# Recognizing a methionine-bearing loop in a Naegleria protein

A methionine, flexible and hydrophobic, stood at the center of a site formed by loops on the PrcB C-terminal domain-containing protein from Naegleria. A helical minibinder of 71 residues was edited against this site.

Target sequence, possibly a single domain of the protein: MSSSNTTTTTSTPSSDQSKTEIEFEVVQTGIYGQKDFRDAILLQSAKDCPSVGIKKEVETHTSFDNHVLIYVSSGNKPTGGYSCVIKKVQFDPEKNTLIIHAKDAEPKDSFATMALTVPFSVIRIKRLDKPYEKVKVRWLTKKKSKEEQ

Starting binder: QEIEEIPKKIYNLLKYMLKKVKSKKFKKEVKQQLKDFEEIMKNRNKFTKYQFKLLYKYIRKLYKKIKKKNQ

Backbone model:
Amino acid sequence: MSSSNTTTTTSTPSSDQSKTEIEFEVVQTGIYGQKDFRDAILLQSAKDCPSVGIKKEVETHTSFDNHVLIYVSSGNKPTGGYSCVIKKVQFDPEKNTLIIHAKDAEPKDSFATMALTVPFSVIRIKRLDKPYEKVKVRWLTKKKSKEEQ
Amino acid sequence: QEIEEIPKKIYNLLKYMLKKVKSKKFKKEVKQQLKDFEEIMKNRNKFTKYQFKLLYKYIRKLYKKIKKKNQ
């Protein structure tokens, strides 16, 4: 009676486990953001909310013990019709960083009202157990997608 | 030196577009862009040079688009 084979040694495929997708809720949008740099601002308490013009309803319905807000600005635009669209939120545990994937949605009309606007979105996410020290925005572009083909 | 202010360049380009565009539809839109610019100028001190450069870049792109589709 020959000895039975031991289990196959097929190892799990190596994968770089680096980022976790975070569920988010869009709680406010607009085109007259109070901070006009093309960036994101982490809001960890109610006292931070006035600096970026969070609506009273959003502030009062946010428990900062369990949640945070993130204000995301597209920066200055020359017309109406733009919007700041949040596509994905990730946490990078190696860099202790929230990564916000965002897109400038462009006007659909051939002509838009000329107006200096600052499109923005405010999202709400559950507070993570690990502190995150940085928020980073990645802007998705159509030009890069076309070049990949 | 004769350095034209960016708001003046925007205004002059819009007026020039109004003369050059043949389509009734596009003329109406250029007139609206002029009205929108005049509204912005009511509060010009609230806006930066960068913001006016952004407006100028937009209008130049708009003219190229209209010129390509001129009807």

All structures and binding outcomes here came from computation, not experiment.

The methionine, target M114, lay against binder D36, F37 and I40 of helix 2 and L55, Y58 and I59 of helix 3. Target F111 met binder F26, E29, L62 and I66, while binder F47, Y50, Q51 and L54 covered a patch comprising target N76, K77, P78 and L116. Hydrogen bonds joined binder Q33 and D36 to the backbone of target A112 and M114, respectively, and binder Q51 to target N76.

A script made each design by editing the best one so far, called the parent. Below, residues belong to the binder unless marked as the target's.

## Design 1: Q to L at position 33, D to Q at 36, F to D at 47, K to L at 65

This design was predicted to bind far more weakly than the parent. It had no reliable pose, so its new contacts were unknown. Leucine could not reproduce the side-chain hydrogen bonding of Q33, and aspartate put a charge where F47 had met target L116, either of which may have hurt.

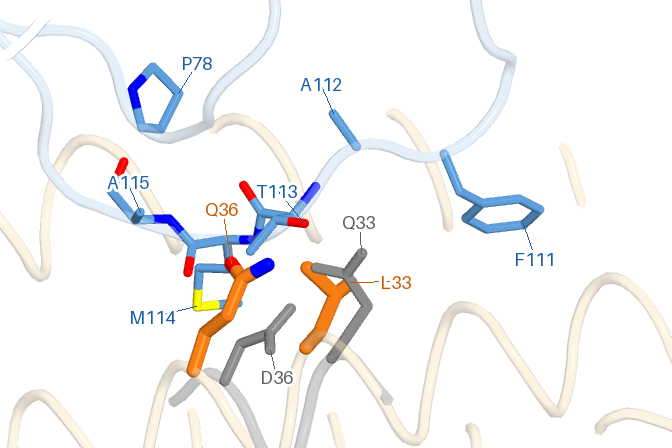
D to Q at position 36 and Q to L at 33, laid onto the parent's pose near target A112, T113 and M114, with old side chains gray, new ones orange and target residues blue. These views use one predicted model apiece and draw its polar contacts as dashes; a bond that most other predictions lack is treated as absent in the text.

## Design 2: F to G at position 26, E to A at 29, L to S at 54, I to R at 66

Predicted affinity decreased sharply, and the binder could not be placed with confidence. F26, E29 and I66 had surrounded target F111, while L54 had covered target N76, K77 and P78. Stripping nonpolar surface from both patches was a likely cause.

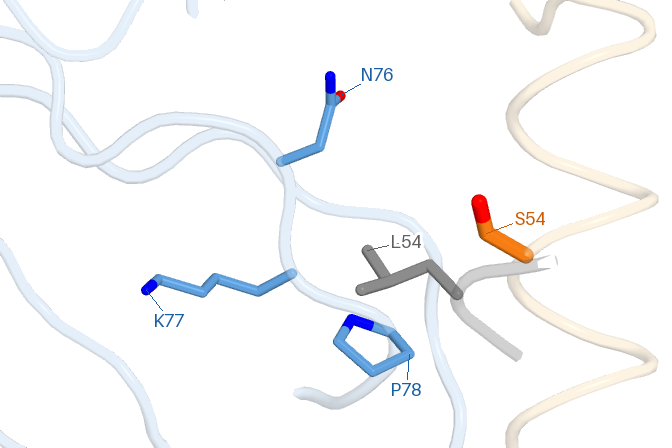
L to S at position 54, beside target N76, K77 and P78.

## Design 3: F to Y at position 47, L to F at 54

Much weaker binding was predicted, with no dependable pose. A hydroxyl was added to the loop residue facing target L116, and a rigid ring replaced the leucine against target P78. Either might have crowded this patch.

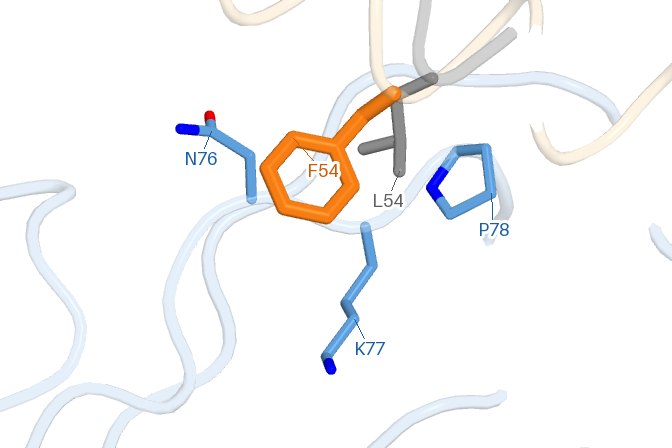
L to F at position 54, with target N76, K77 and P78.

## Design 4: F to Y at position 37, L to A at 62

The pair decreased predicted affinity. Y37 still met target M114 and A62 still reached target F111, but their neighbors shifted. M17 and Q33 replaced F26 against target F111, I59 left target M114, and L54 left target K77. The changes in size apparently disturbed the wider fit.

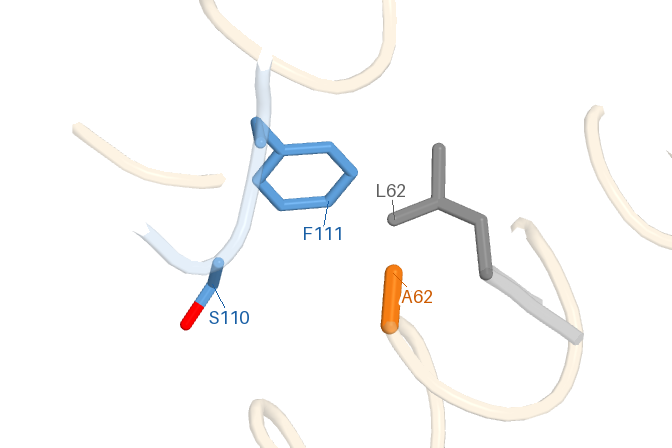
L to A at position 62, near target S110 and F111.

## Design 5: Q to R at position 33, F to H at 37, Y to P at 58, L to Q at 62

Predicted affinity fell steeply, and no trustworthy complex emerged. F37 and Y58 had flanked target M114, and L62 had rested against target F111. Polar replacements probably suited these hydrophobic partners poorly, and proline may have distorted helix 3.

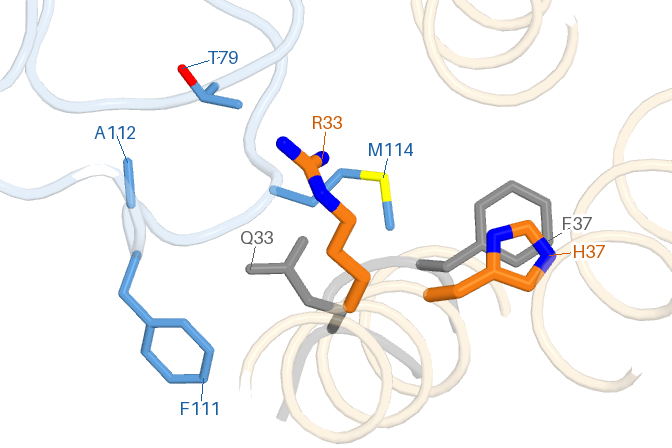
Q to R at position 33 and F to H at 37, near target F111, A112 and M114.

## Design 6: F to Y at position 37, Y to F at 50, Q to R at 51

The binder was predicted to bind far more weakly. Y37 stayed against target M114 and F50 against target N76. R51 kept the hydrogen bond to target N76 and the contact with target L116, losing only its packing against the former. So small a difference did not explain the decrease.

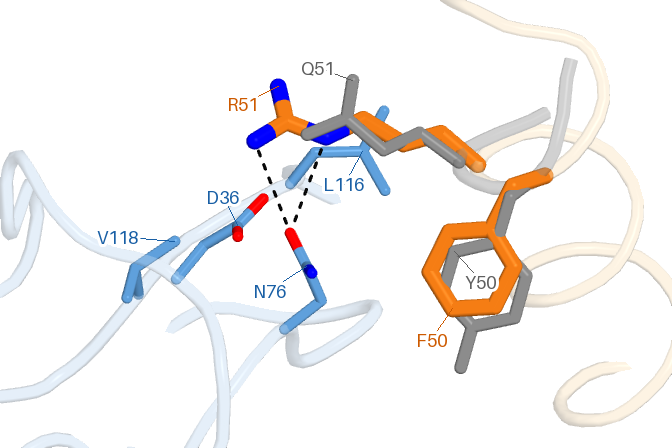
Q to R at position 51 and Y to F at 50, beside target D36, N76 and L116.

## Design 7: E to M at position 29, I to S at 40, Q to F at 51, K to H at 65

A large decrease in predicted affinity followed, leaving the pose uncertain. Phenylalanine had no side-chain group to bond with target N76 as Q51 had, and serine offered target M114 less nonpolar surface than I40. Both were plausible costs.

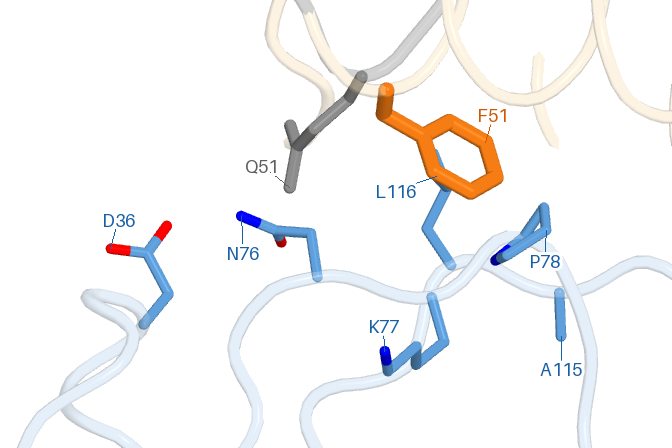
Q to F at position 51, laid onto the parent's pose near target N76 and L116.

## Design 8: L to I at position 14, F to L at 26, Y to R at 58, I to M at 66

This combination was predicted to bind more weakly. R58 held target P78 and T79 but lost target M114, as did I59, while position 14 remained marginal. L26 only grazed target F111 and M66 withdrew from it, although Q33 moved in. Thinner cover over both hydrophobic target residues probably accounted for the loss.

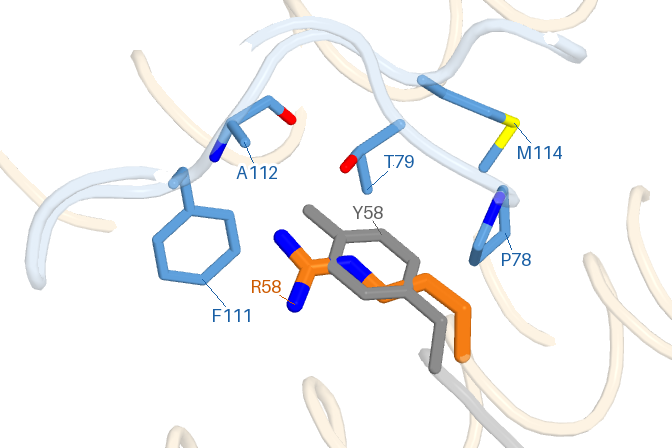
Y to R at position 58, among target P78, T79 and M114.

## Design 9: D to T at position 36, Q to L at 51

Predicted affinity decreased greatly, and no pose was convincing. Both original residues had made hydrogen bonds, D36 to the backbone of target M114 and Q51 to target N76. Leucine could not supply the latter, though the effects of the two edits were not separated.

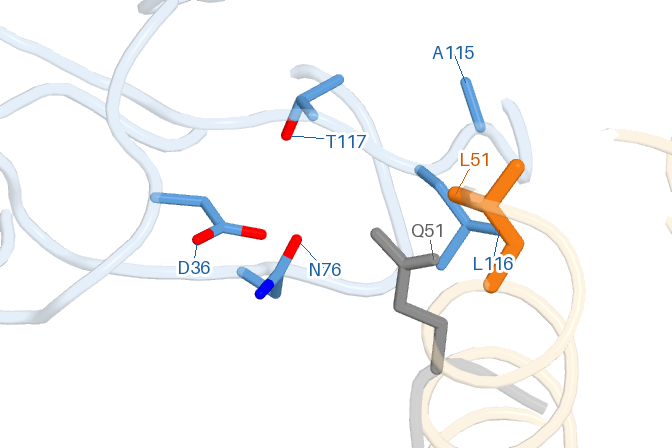
Q to L at position 51, laid onto the parent's pose beside target N76 and L116.

## Design 10: F to L at position 47, L to Y at 54

These edits gave much weaker predicted binding and an unresolved pose. The ring against target L116 was removed, and another was introduced where L54 had met target N76, K77 and P78. A mismatch in shape was a possible reason.

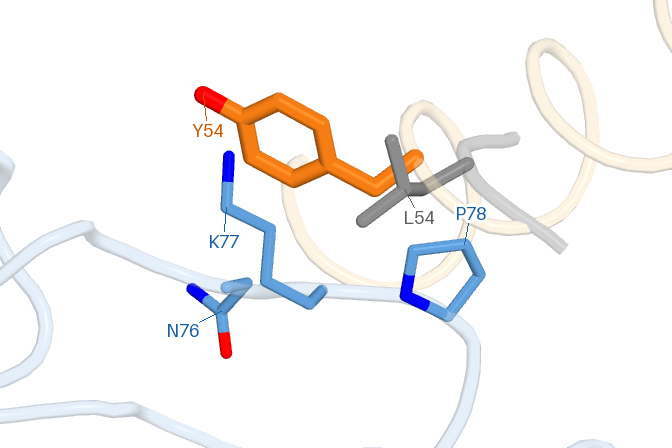
L to Y at position 54, near target N76, K77 and P78.

## Design 11: Q to E at position 33, Q to L at 51, L to A at 62

The design was predicted to bind far more weakly and could not be reliably positioned. The glutamines had bonded to target A112 and N76, and neither replacement side chain could ordinarily donate a hydrogen bond. Shortening L62 beside target F111 may have added to the loss.

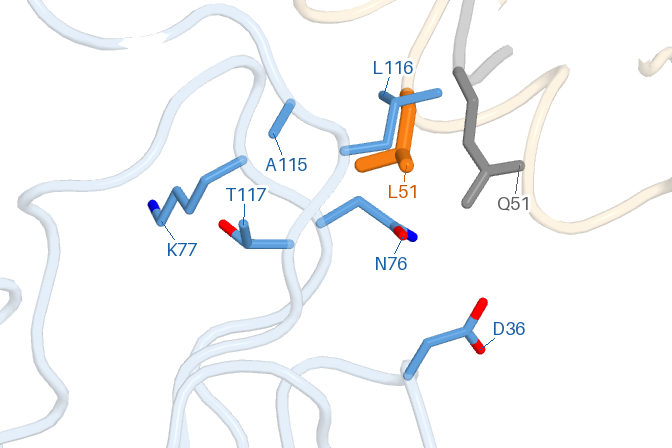
Q to L at position 51, overlaid on the parent's pose with target N76, K77 and L116.

## Design 12: Q to N at position 33, K to Q at 53

Predicted affinity increased, and this design became the parent. N33, shorter by a methylene group, kept the hydrogen bond to the backbone of target A112 and also settled against target F111 and M114. Q32 gained contact with target F111 as F26 and I66 lost it, and L54 left target K77. The shorter amide probably fitted the loop better, although position 53, away from the interface, could have contributed.

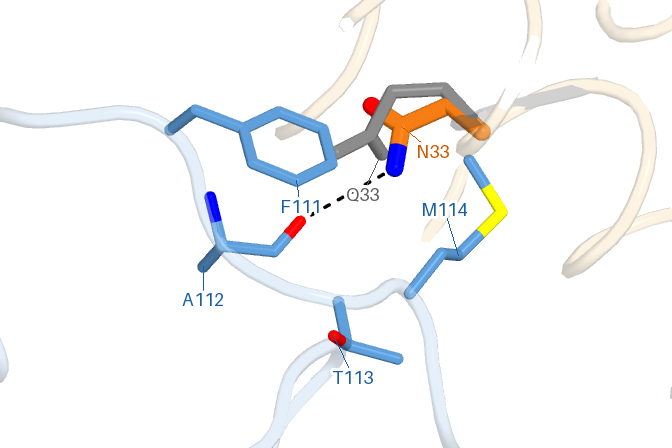
Q to N at position 33, beside target F111, A112, T113 and M114.

## Design 13: K to Q at position 31, D to A at 36, K to D at 57, N to E at 70

This design was predicted to bind more tightly, and all four edits were carried forward. A36 only brushed target T113 and M114, giving up the hydrogen bond of D36. N33 took over, leaving target F111 and A112 to lie against target T113 and bond with the backbone of target M114. F26 returned to target F111.

Alanine may have made room for this exchange. The other edits made no lasting target contact, but they reduced the binder's positive charge, which could also have mattered.

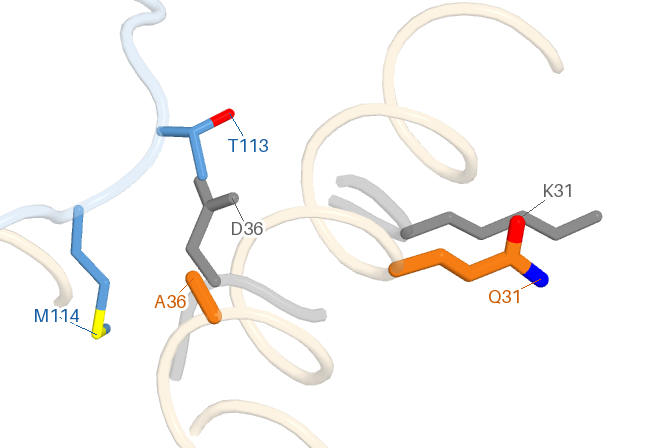
D to A at position 36 and K to Q at 31, with target T113 and M114.

## Design 14: K to R at position 19, K to R at 25, N to E at 43

Predicted affinity was essentially unchanged, so the parent was retained. None of the original residues had steadily engaged the target, and among the new ones only R25 skimmed target F111.

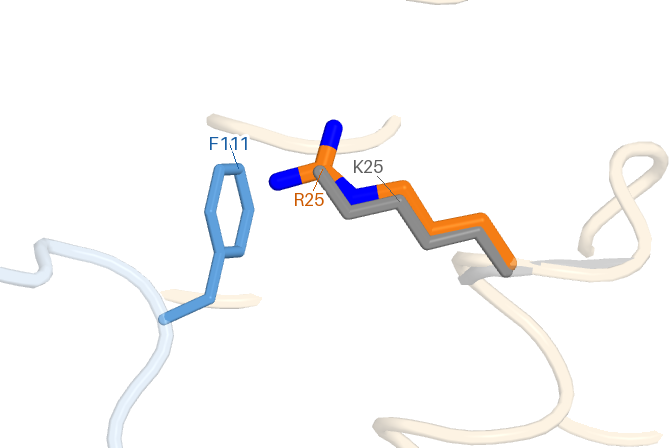
K to R at position 25, near target F111.

## Design 15: L to H at position 14, Q to P at 32, L to I at 54, K to L at 65

Far weaker binding was predicted. I54 added target K77 and P78 to its contacts, but L65 lost target S110, N33 lost its packing with target T113, Y58 left target A112, and K69 left target F111. Positions 14 and 32 stayed peripheral, yet proline within helix 2 or polar histidine in helix 1 may have unsettled the fold.

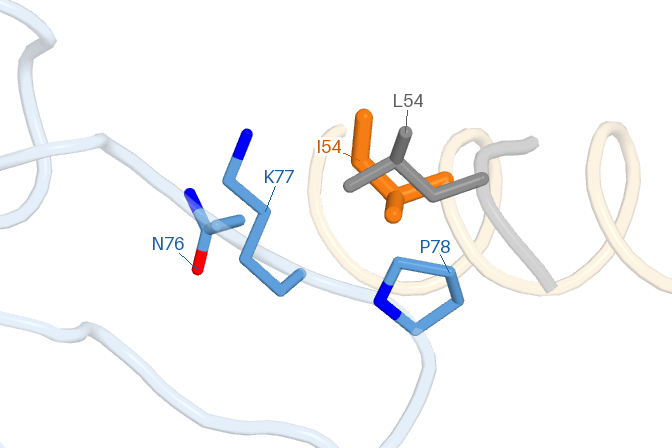
L to I at position 54, beside target N76, K77 and P78.

## Design 16: K to R at position 25, E to V at 29, Q to E at 32

The edits increased predicted affinity and were kept. V29 rested against target F111, which E29 had only grazed in the parent, while R25 and E32 stayed at the margin. L54 regained target K77 and P78, and K65 exchanged its contact with target F111 for a hydrogen bond to the backbone of target S110. Replacing a charge with a nonpolar group beside the aromatic ring was the likeliest benefit, though it was not tested alone.

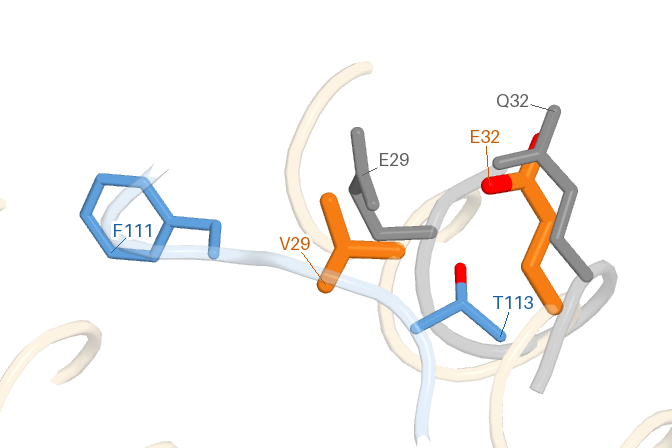
E to V at position 29 and Q to E at 32, near target F111 and T113.

## What the target asked of a binder

Design 16 was the best overall and was predicted to bind far more tightly than the starting binder. It combined its own edits with those of designs 12 and 13.

Final binder: QEIEEIPKKIYNLLKYMLKKVKSKRFKKVVQENLKAFEEIMKNRNKFTKYQFQLLYDYIRKLYKKIKKKEQ

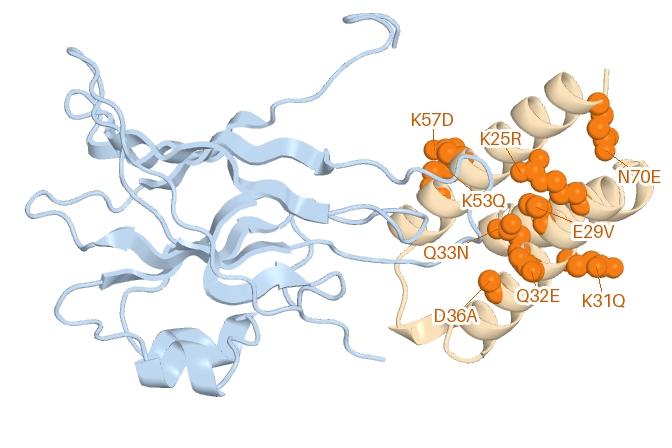
The final complex, with the target pale blue, the binder pale orange and side chains that differed from the start as orange spheres.

The predictions favored hydrophobic enclosure of target M114 by F37, I40, L55 and I59, and of target F111 by F26, V29, L62 and I66, with K69 alongside. Polar groups complemented the loop's backbone: the short amide of N33 bonded to target M114 next to a small A36, Y58 to target A112, and K65 to target S110. On the adjoining patch, the favored design kept aromatic F47 against target L116, Y50 and the hydrogen-bonding amide of Q51 against target N76, and L54 and Y58 over target P78.

Because edits always came in groups, the cautions for single positions remained inferences. Every design that replaced F47, Q51 or L54 was predicted to bind far more weakly, even when the replacement was conservative. The predictions also argued against proline in the interface helices, more polar residues at positions 37 and 40, and smaller side chains at positions 26 and 62.